Designing a binder around an exposed methionine on HypA

The most distinctive residue of this site is a methionine: a long, flexible, greasy side chain in a short helical stretch of the target, with a lysine before it and a serine after it. A binder can cover it with flat aromatic side chains, but it also has to deal with the charged and polar groups nearby. The target is the hydrogenase maturation factor HypA from candidate division TA06 bacterium, a member of a protein family that helps deliver nickel to hydrogenase enzymes. The binder is a 74-residue miniprotein. Nothing described here has been made or tested in a lab; the structures and the binding effects are all computed.

Target sequence: MHELSIVENIVKVVCDKLEEVGADSRVSNVRLKVGKMSTAVPDCLQFYFEFLKKDTPLESASLDIVEVPVRGRCKQCGKEFEIGEPVFLCPSCSSFNIEITAGRELLVESIDVEE
Starting binder sequence: NIPLFYPIPGNLYGAGRPLSEREEREMFLTWALIEMQVAEAVRRNPNASPEERLRFRLEAQDRAEAYVERLRRQ

Predicted structure:
């Protein structure tokens, strides 16, 4: 269910940006960065985007989703690695002292507008 | 015919506001619960189709969110 709310916010953020820059333009592409830890499902985001973009400047836009893996850095040895399982364990030195450095993203990175 | 490119920083959970510590902890817990449930479902159904794998994830998401919501209300 939070994918619906996320797409509502996407449409709001994009429309607010168009108003801010004074553009009376149609959007051709919305580039969305989705961290795996956000738990948003890309297929669901696409589904809701197709409905919520209607009767807006985004009506003909595509949603381009870039998934960002969960990554961490070991604070003991400095090793950076992808975290596939929700277990904080350094693959190099076996420390549990891991900070998450990527994977929480949920943002519109950019939009493309038509001239 | 050159498209205009506009960076839009911020997160969508709060229309551009940063997540609180509580929200970050809930995000981690939700993610962990989903991944564990999906891994179990896939283990039990190794030949699951892409559609079935999506269903596993959506069901795991519903259960995880309900669980985290109950914890928040305590």
């Amino acid at each position: 269910m939070h994918e619906l709310s996320i797409v509502e916010n996407i449409v709001k953020v994009v429309c607010d940006k168009l108003e801010e820059v004074g553009a009376d333009s149609r959007v051709s592409n919305v580039r969305l960065k989705v961290g795996k830890m956000s738990t948003a499902v890309p297929d669901c985001l696409q589904f809701y985007f197709e409905f919520l973009k209607k009767d807006t400047p985004l009506e003909s836009a595509s949603l381009d989703i870039v998934e960002v893996p969960v990554r961490g850095r070991c604070k003991q040895c400095g090793k950076e690695f992808e975290i596939g399982e929700p277990v904080f364990l350094c693959p190099s030195c076996s420390s549990f002292n891991i900070e998450i450095t990527a994977g929480r993203e949920l943002l519109v990175e950019s939009i493309d507008v038509e001239e | 015919n050159i498209p205009l490119f506009y960076p839009i920083p911020g997160n969508l959970y709060g229309a551009g506001r940063p997540l609180s510590e509580r929200e970050e902890r809930e995000m981690f817990l939700t993610w962990a619960l989903i991944e564990m449930q999906v891994a179990e479902a896939v283990r039990r159904n190794p030949n699951a189709s892409p559609e079935e794998r999506l269903r596993f994830r959506l069901e795991a998401q519903d259960r995880a969110e309900a669980y985290v919501e109950r914890l928040r209300r305590q």

The methionine is the target's M37. In the starting model, the binder's first helix covers it with M27, F28 and W31. The binder's N-terminal strand runs along a target strand, pairing backbone to backbone through L4 with V113, Y6 with I111 and I8 with E109. In the loop that follows, L12 fills a greasy pocket made by the target's I10, L106 and L107. The second helix lies near the target's N-terminus, where Q61 hydrogen-bonds to E3. This is the first current lead.

The first design carries Y13D/L58N/E65V, one mutation in the loop and two on the second helix. It is expected to be a much weaker binder, so the lead stays. In the lead, Y13 rests against the target's S38 and L106, L58 covers V41 and C44, and E65 only grazes H2. The model no longer places the binder with confidence, so the new contacts can't be read. One likely factor is that D13 and N58 put polar groups where greasy ones had been.

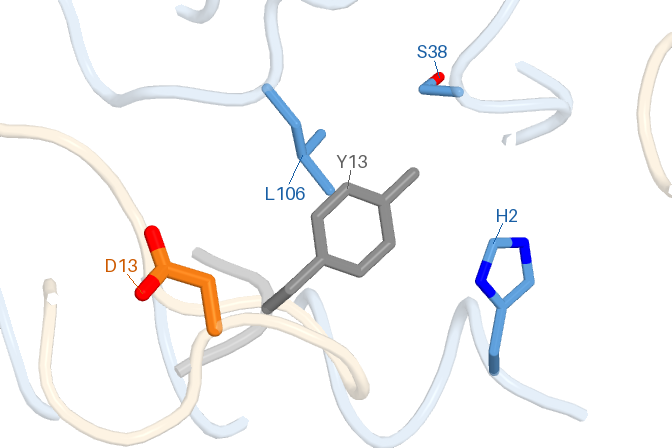
Close-up of Y13D laid onto the earlier design's pose, with the old side chain gray, the new one orange and the target's H2, S38 and L106 blue. Dashes in these pictures mark polar contacts in a single prediction; the description keeps to bonds found in a majority of the models.

The next design, L4Q/A15R/M27F, touches the strand, the loop and the first helix. Computed binding goes down, and the lead is kept. Q4 still pairs through its backbone with the target's V113 but loses the side-chain contact. F27 keeps only a light touch on M37 and gives up R104. R15, where alanine had no steady contact, now sits near the target's K12, and two positive charges so close probably repel each other.

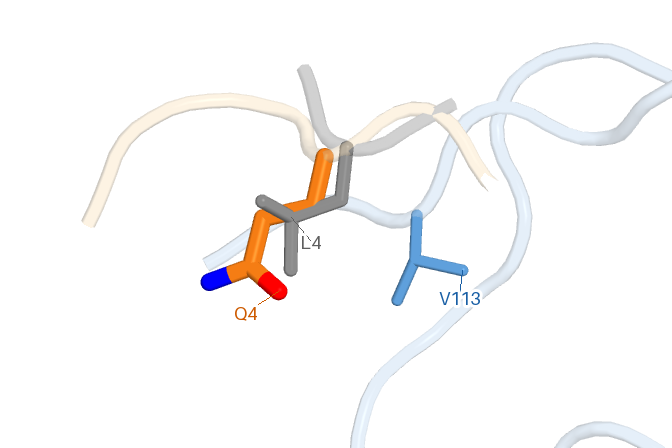
Close-up of L4Q beside the target's V113.

F5E/P7Y/W31Y changes two positions in the strand and loop and one on the first helix. The predicted effect is negative, and the lead doesn't change. Y31 still covers the target's M37, V70 and P86 and adds K36, while Y7 gains L107. E5 gives up F5's contact with S110 for backbone hydrogen bonds to V108 and E109, and I8 loses V108. A charged side chain in place of a greasy one may cost more than those bonds return, though the contacts don't settle it.

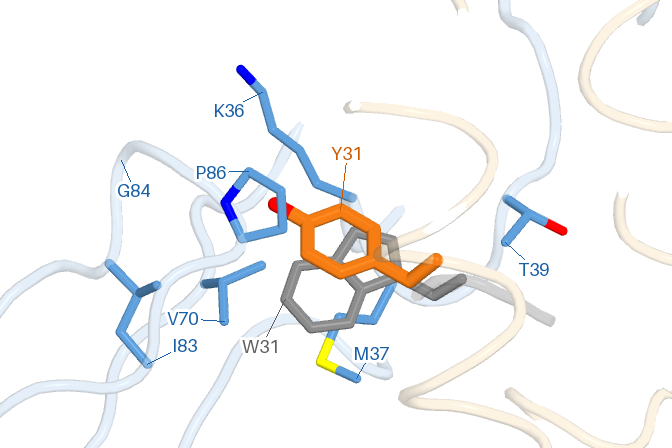
Close-up of W31Y with the target's K36, M37, T39, V70, I83, G84 and P86.

P3T/Y6A/I34T makes three side chains smaller or more polar. Computed binding stays about level, so the lead is retained. T3 swaps packing against the target's D112 for a hydrogen bond to it, and T34 only brushes T39. A6 loses almost everything Y6 held, including K17, V21, I111 and V113. Meanwhile the strand slides along its partner: I2 now pairs with V113 and L4 with I111. That new pairing may make up for the lost tyrosine.

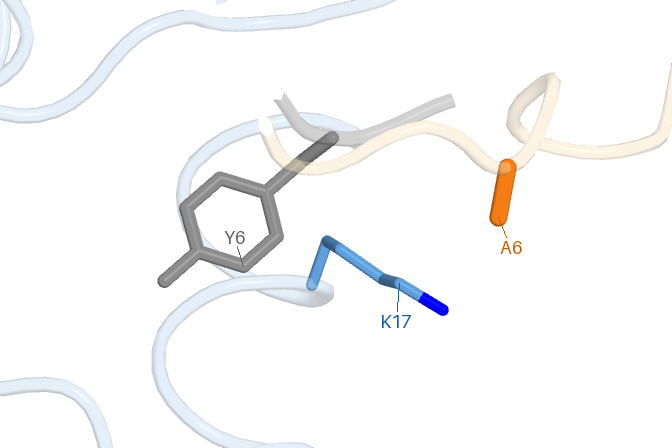
Close-up of Y6A, the old binder laid onto the new pose, with the target's K17.

M27L/R57I/Q61Y works on the two helices. It is predicted to bind far more weakly, and the lead stands. In the lead, M27 rests against the target's M37 and R104, R57 against V41, and Q61 hydrogen-bonds to E3. The binder again has no reliable placement, so there are no new contacts to explain the drop.

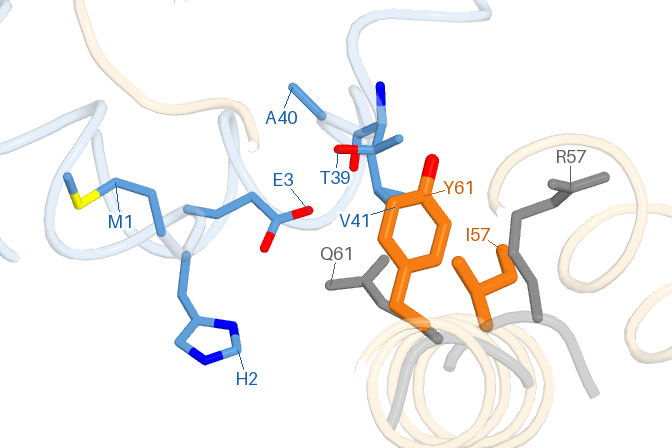
Close-up of Q61Y and R57I with the target's M1, H2, E3, T39, A40 and V41.

With L4M/N11Y/L12F, the mutations fall in the strand and the loop. This is expected to be a weaker binder, and it isn't adopted. Y11 gains the target's I6 and L106, but M4 loses its pairing with V113. F12 touches only S38, leaving the N9, I10, L106 and L107 that L12 had held. Phenylalanine is probably too bulky to sit where leucine did.

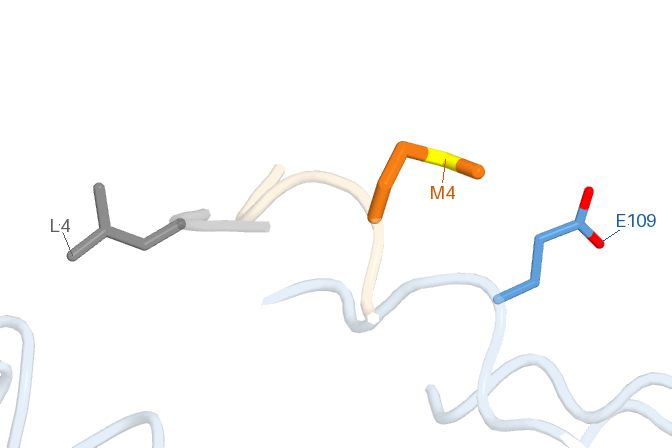
Close-up of L4M, the old binder laid onto the new pose, with the target's E109.

L4F/P9G/Q61E leaves the prediction about where it was, and the lead remains. F4 keeps its backbone pairing with the target's V113, and G9 gains one with V108. On the second helix, E61 replaces a hydrogen bond to E3 with a second negative charge beside it, which should be unfavorable. The gain at G9 may offset that, but the mutations aren't separated.

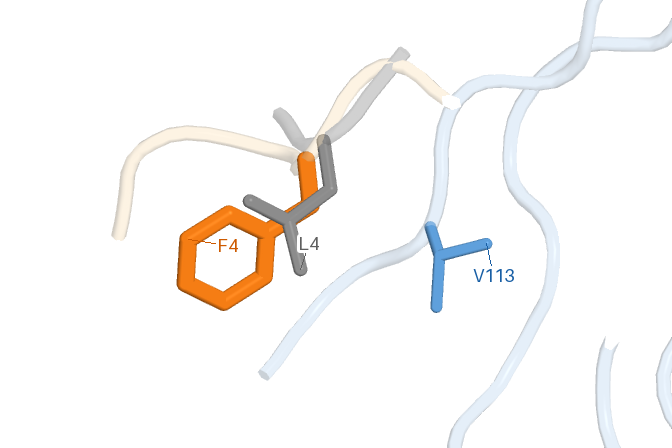
Close-up of L4F beside the target's V113.

I2L/A15L/Q61R changes the start of the strand, the loop and the second helix. Computed binding goes up by a large margin, and this design becomes the current lead. L2 touches the target's E115 as lightly as I2 did, and L15 makes no steady contact. R61 forms a salt bridge with E3 and hydrogen-bonds to the backbone of T39. Elsewhere, the binder's E24 now forms a salt bridge with R104. A positive side chain facing E3 is a plausible reason for the gain, although R61 was not tried alone.

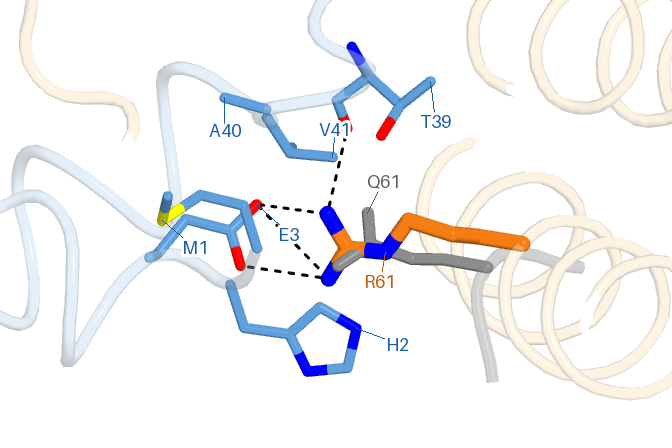
Close-up of Q61R with the target's M1, H2, E3, T39, A40 and V41.

F5M/A32P/E65P puts a methionine in the strand and a proline in each helix. The predicted effect is strongly negative, and the lead holds. M5 keeps the target's S110 but loses R31, while P32 keeps P86 and adds F88. The clearest loss is at position 65, where E65 had both packed against H2 and hydrogen-bonded to it. Proline's nonpolar side chain can't replace that bond.

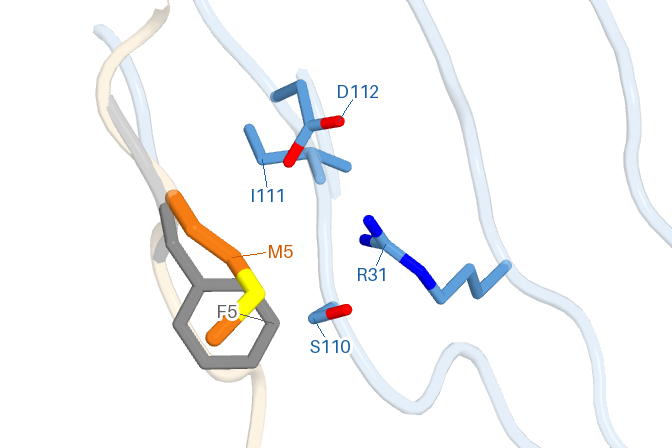
Close-up of F5M with the target's R31, S110, I111 and D112.

L2R/P3R/Y6F changes three strand positions. It is expected to be a stronger binder than the lead and takes its place. R2 pairs through its backbone with the target's V113 and lies against E115, and R3 forms a salt bridge with D112. The strand has slid again, so L4 pairs with I111 and F6 with E109. F6 now sits among V13, V14, V108 and I111, where Y6 had reached toward V21 and V113. N1 also gains a hydrogen bond to S28. Positive charges near D112 and E115 probably help, but the three mutations came together.

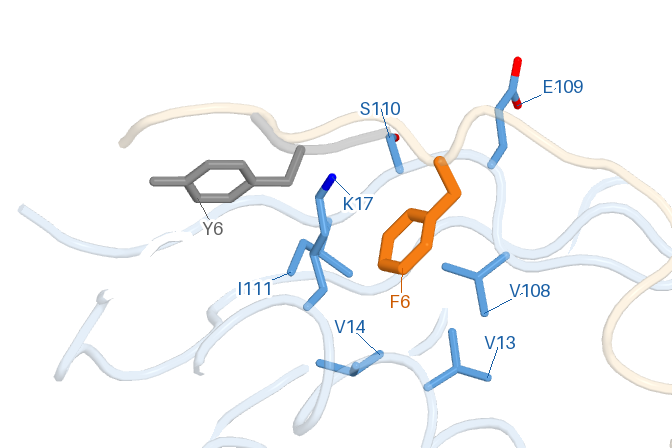
Close-up of Y6F, the old binder laid onto the new pose, with the target's V13, V14, K17, V108, E109, S110 and I111.

R2I/R3P/F6Q revisits the same three positions. Computed binding falls, and the lead keeps its arginines and F6. I2 pairs with the target's I111 instead of V113, P3 has no salt bridge to D112, and Q6 holds only V13 and a backbone bond to V108. The pose shifts and N1 loses S28. Glutamine is polar, so it is likely a poorer match for F6's greasy surroundings.

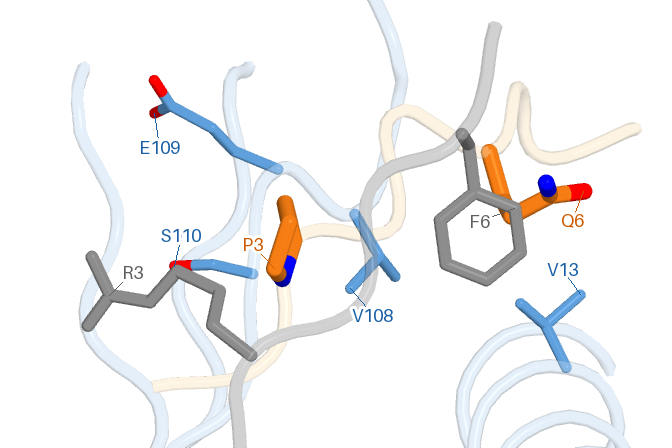
Close-up of F6Q and R3P, the old binder laid onto the new pose, with the target's V13, V108, E109 and S110.

M36L/R61Q/E65D stays on the helices. The design is predicted to be much weaker, and the lead is unchanged. L36 makes a fuller contact with the target's P86. Q61 keeps the hydrogen bond to the T39 backbone but not the salt bridge with E3, and D65 only grazes H2. Aspartate is shorter than glutamate, which may be why it falls short of H2.

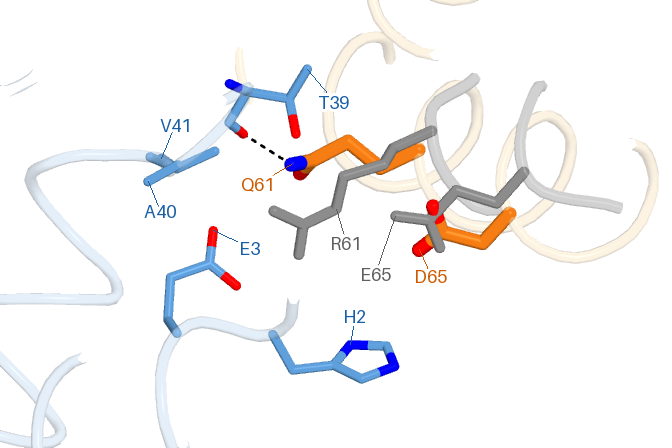
Close-up of R61Q and E65D with the target's H2, E3, T39, A40 and V41.

N1Q/Y13N/R61Q combines the N-terminus, the loop and the second helix. Computed binding drops sharply, and the lead survives. Q1 keeps its hydrogen bond to the target's S28 but loses D112 and V113. N13 gives up its bond to the R104 backbone and most of its contact with L106. Q61 does hydrogen-bond to E3 and to the M1 backbone, but being neutral it can't form R61's salt bridge, a likely part of the loss.

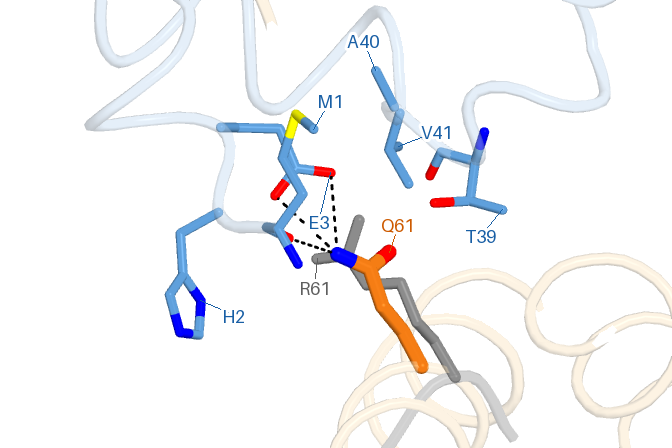
Close-up of R61Q with the target's M1, H2, E3, T39, A40 and V41.

F6K/L12H/R57A strips side chains from the strand, the loop and the second helix. It is expected to be a far weaker binder, so nothing carries forward. K6 keeps only a faint touch on the target's E109, H12 little more on L106, and A57 no longer reaches V41. A charged lysine is a poor match for the valines around F6, and the target's K17 is nearby as well.

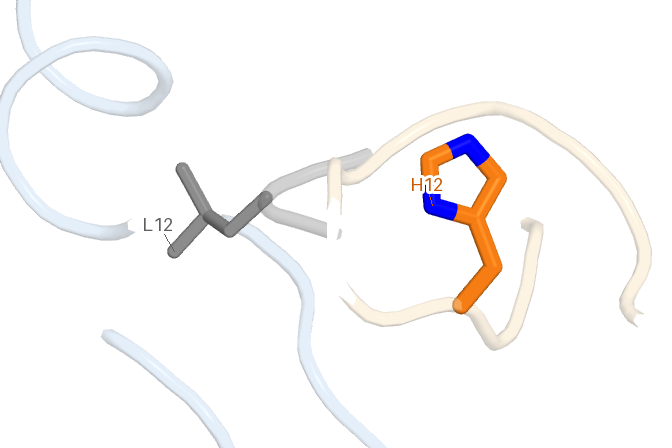
Close-up of L12H, the old binder laid onto the new pose, with no target residue near enough to be drawn.

R3S/E24V/L58P takes away two charged side chains and a leucine. The predicted effect is negative and large, and the lead remains. S3 still hydrogen-bonds to the target's D112, and V24 still rests against R104, but both salt bridges are gone. P58 loses C44. Neutral side chains can't replace those charge pairs, which probably accounts for some of the drop.

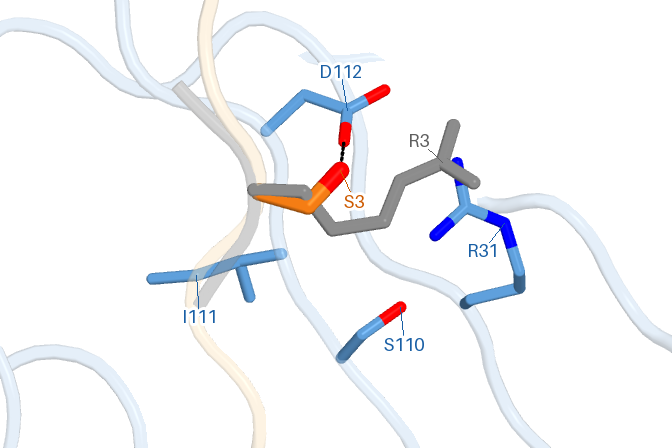
Close-up of R3S with the target's R31, S110, I111 and D112.

In F5S/P9I/N11M, the mutations lie in the strand and the loop. Computed binding goes down, and the lead stays. S5 only skims the target's K17, E109 and S110, I9 loses a light touch on L107, and M11 gains nothing over N11. E24 also loses its salt bridge with R104, some way from the mutations. Serine is much smaller than phenylalanine and probably covers too little here.

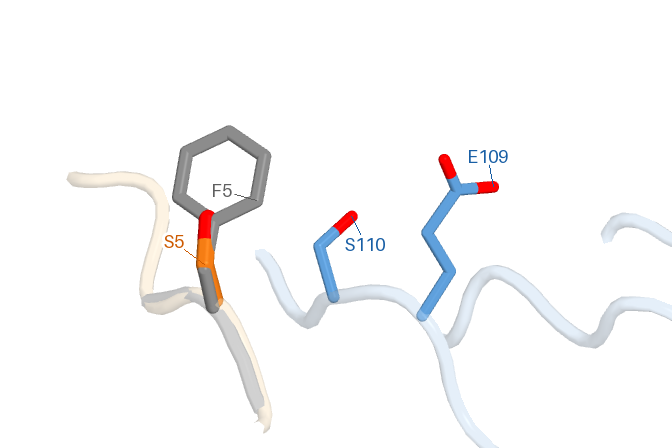
Close-up of F5S with the target's E109 and S110.

N1D/L4V/E35F alters both ends of the strand's first stretch and the first helix. This is expected to be a weaker binder, and the lead is kept. D1 holds its hydrogen bond to the target's S28, and F35 adds E85 to its contact with P86. V4 keeps its backbone pairing and K17 but loses its side-chain contact with I111 and V113, plausibly because valine is smaller than leucine.

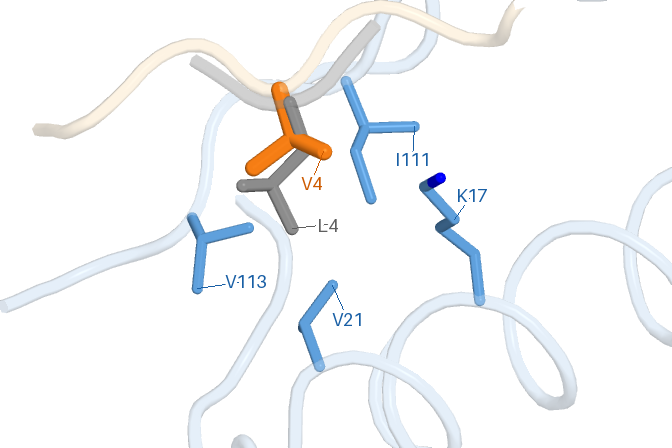
Close-up of L4V with the target's K17, V21, I111 and V113.

F5W/E24R/R61Y brings in two aromatics and reverses a charge. Computed binding falls a long way, and the lead is untouched. W5 keeps the target's S110 and adds E109. Y61 rests against T39 but loses H2 and the salt bridge with E3. R24 now faces the target's R104, so an attraction has likely become a repulsion.

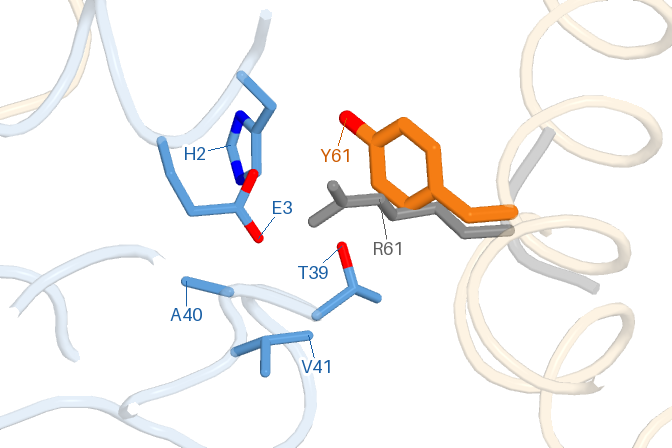
Close-up of R61Y with the target's H2, E3, T39, A40 and V41.

L12F/E24I/F28L changes the loop and the first helix. The predicted effect is negative, and the lead isn't replaced. F12 keeps only the target's L107, I24 barely reaches R104, and L28 holds M37 and F88 but gives up P86 and I100. As before, the larger ring at position 12 seems not to fit where leucine does.

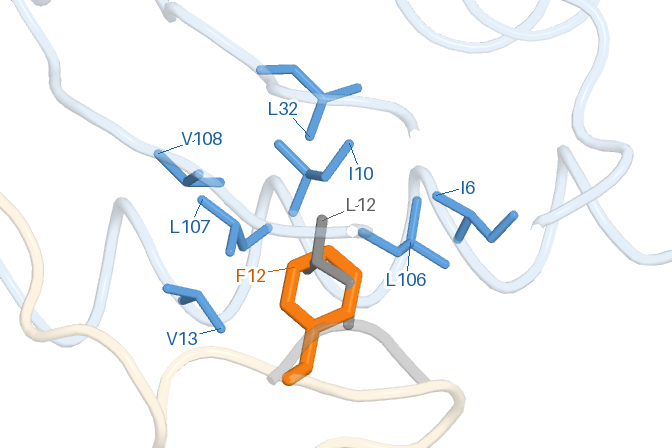
Close-up of L12F with the target's I6, I10, V13, L32, L106, L107 and V108.

The best design overall is therefore the one that brought in L2R/P3R/Y6F on top of I2L/A15L/Q61R. Compared with the start, it carries I2R, P3R, Y6F, A15L and Q61R, and its predicted binding is far stronger.

Final binder sequence: NRRLFFPIPGNLYGLGRPLSEREEREMFLTWALIEMQVAEAVRRNPNASPEERLRFRLEARDRAEAYVERLRRQ

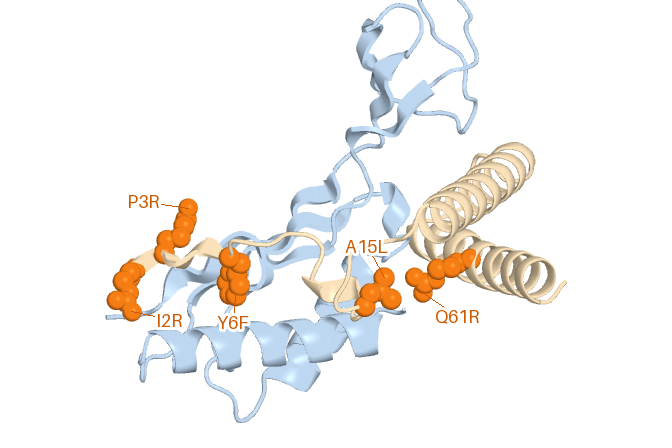
The whole final complex, with the target pale blue, the binder pale orange and the side chains that differ from the start shown as orange spheres.

What does this target want from a binder? The predictions favor a strand that pairs with the target's 109–113 stretch and carries positive side chains at positions 2 and 3, near E115 and D112. Position 6 wants a greasy aromatic: phenylalanine is in the best design, while glutamine and lysine came with losses. Position 5 favors phenylalanine, since every replacement appeared in a weaker design. Leucine suits position 4, though phenylalanine there came out about level.

In the loop, L12 looks hard to replace: phenylalanine and histidine both lose most of its contacts. Y13 is best left alone too, as aspartate and asparagine both came with large drops. On the first helix, the predictions favor keeping M27, F28 and W31 over M37, with a negative residue at 24 to face R104. On the second helix, they favor arginine at 61, facing E3, and glutamate at 65, near H2, with L58 and R57 kept as they are.

The things to avoid are a positive charge close to K12 or R104, polar or charged groups in the greasy pockets, and neutral stand-ins for the salt bridges. Because the mutations always came in threes, these are leanings for each position, not proven single effects.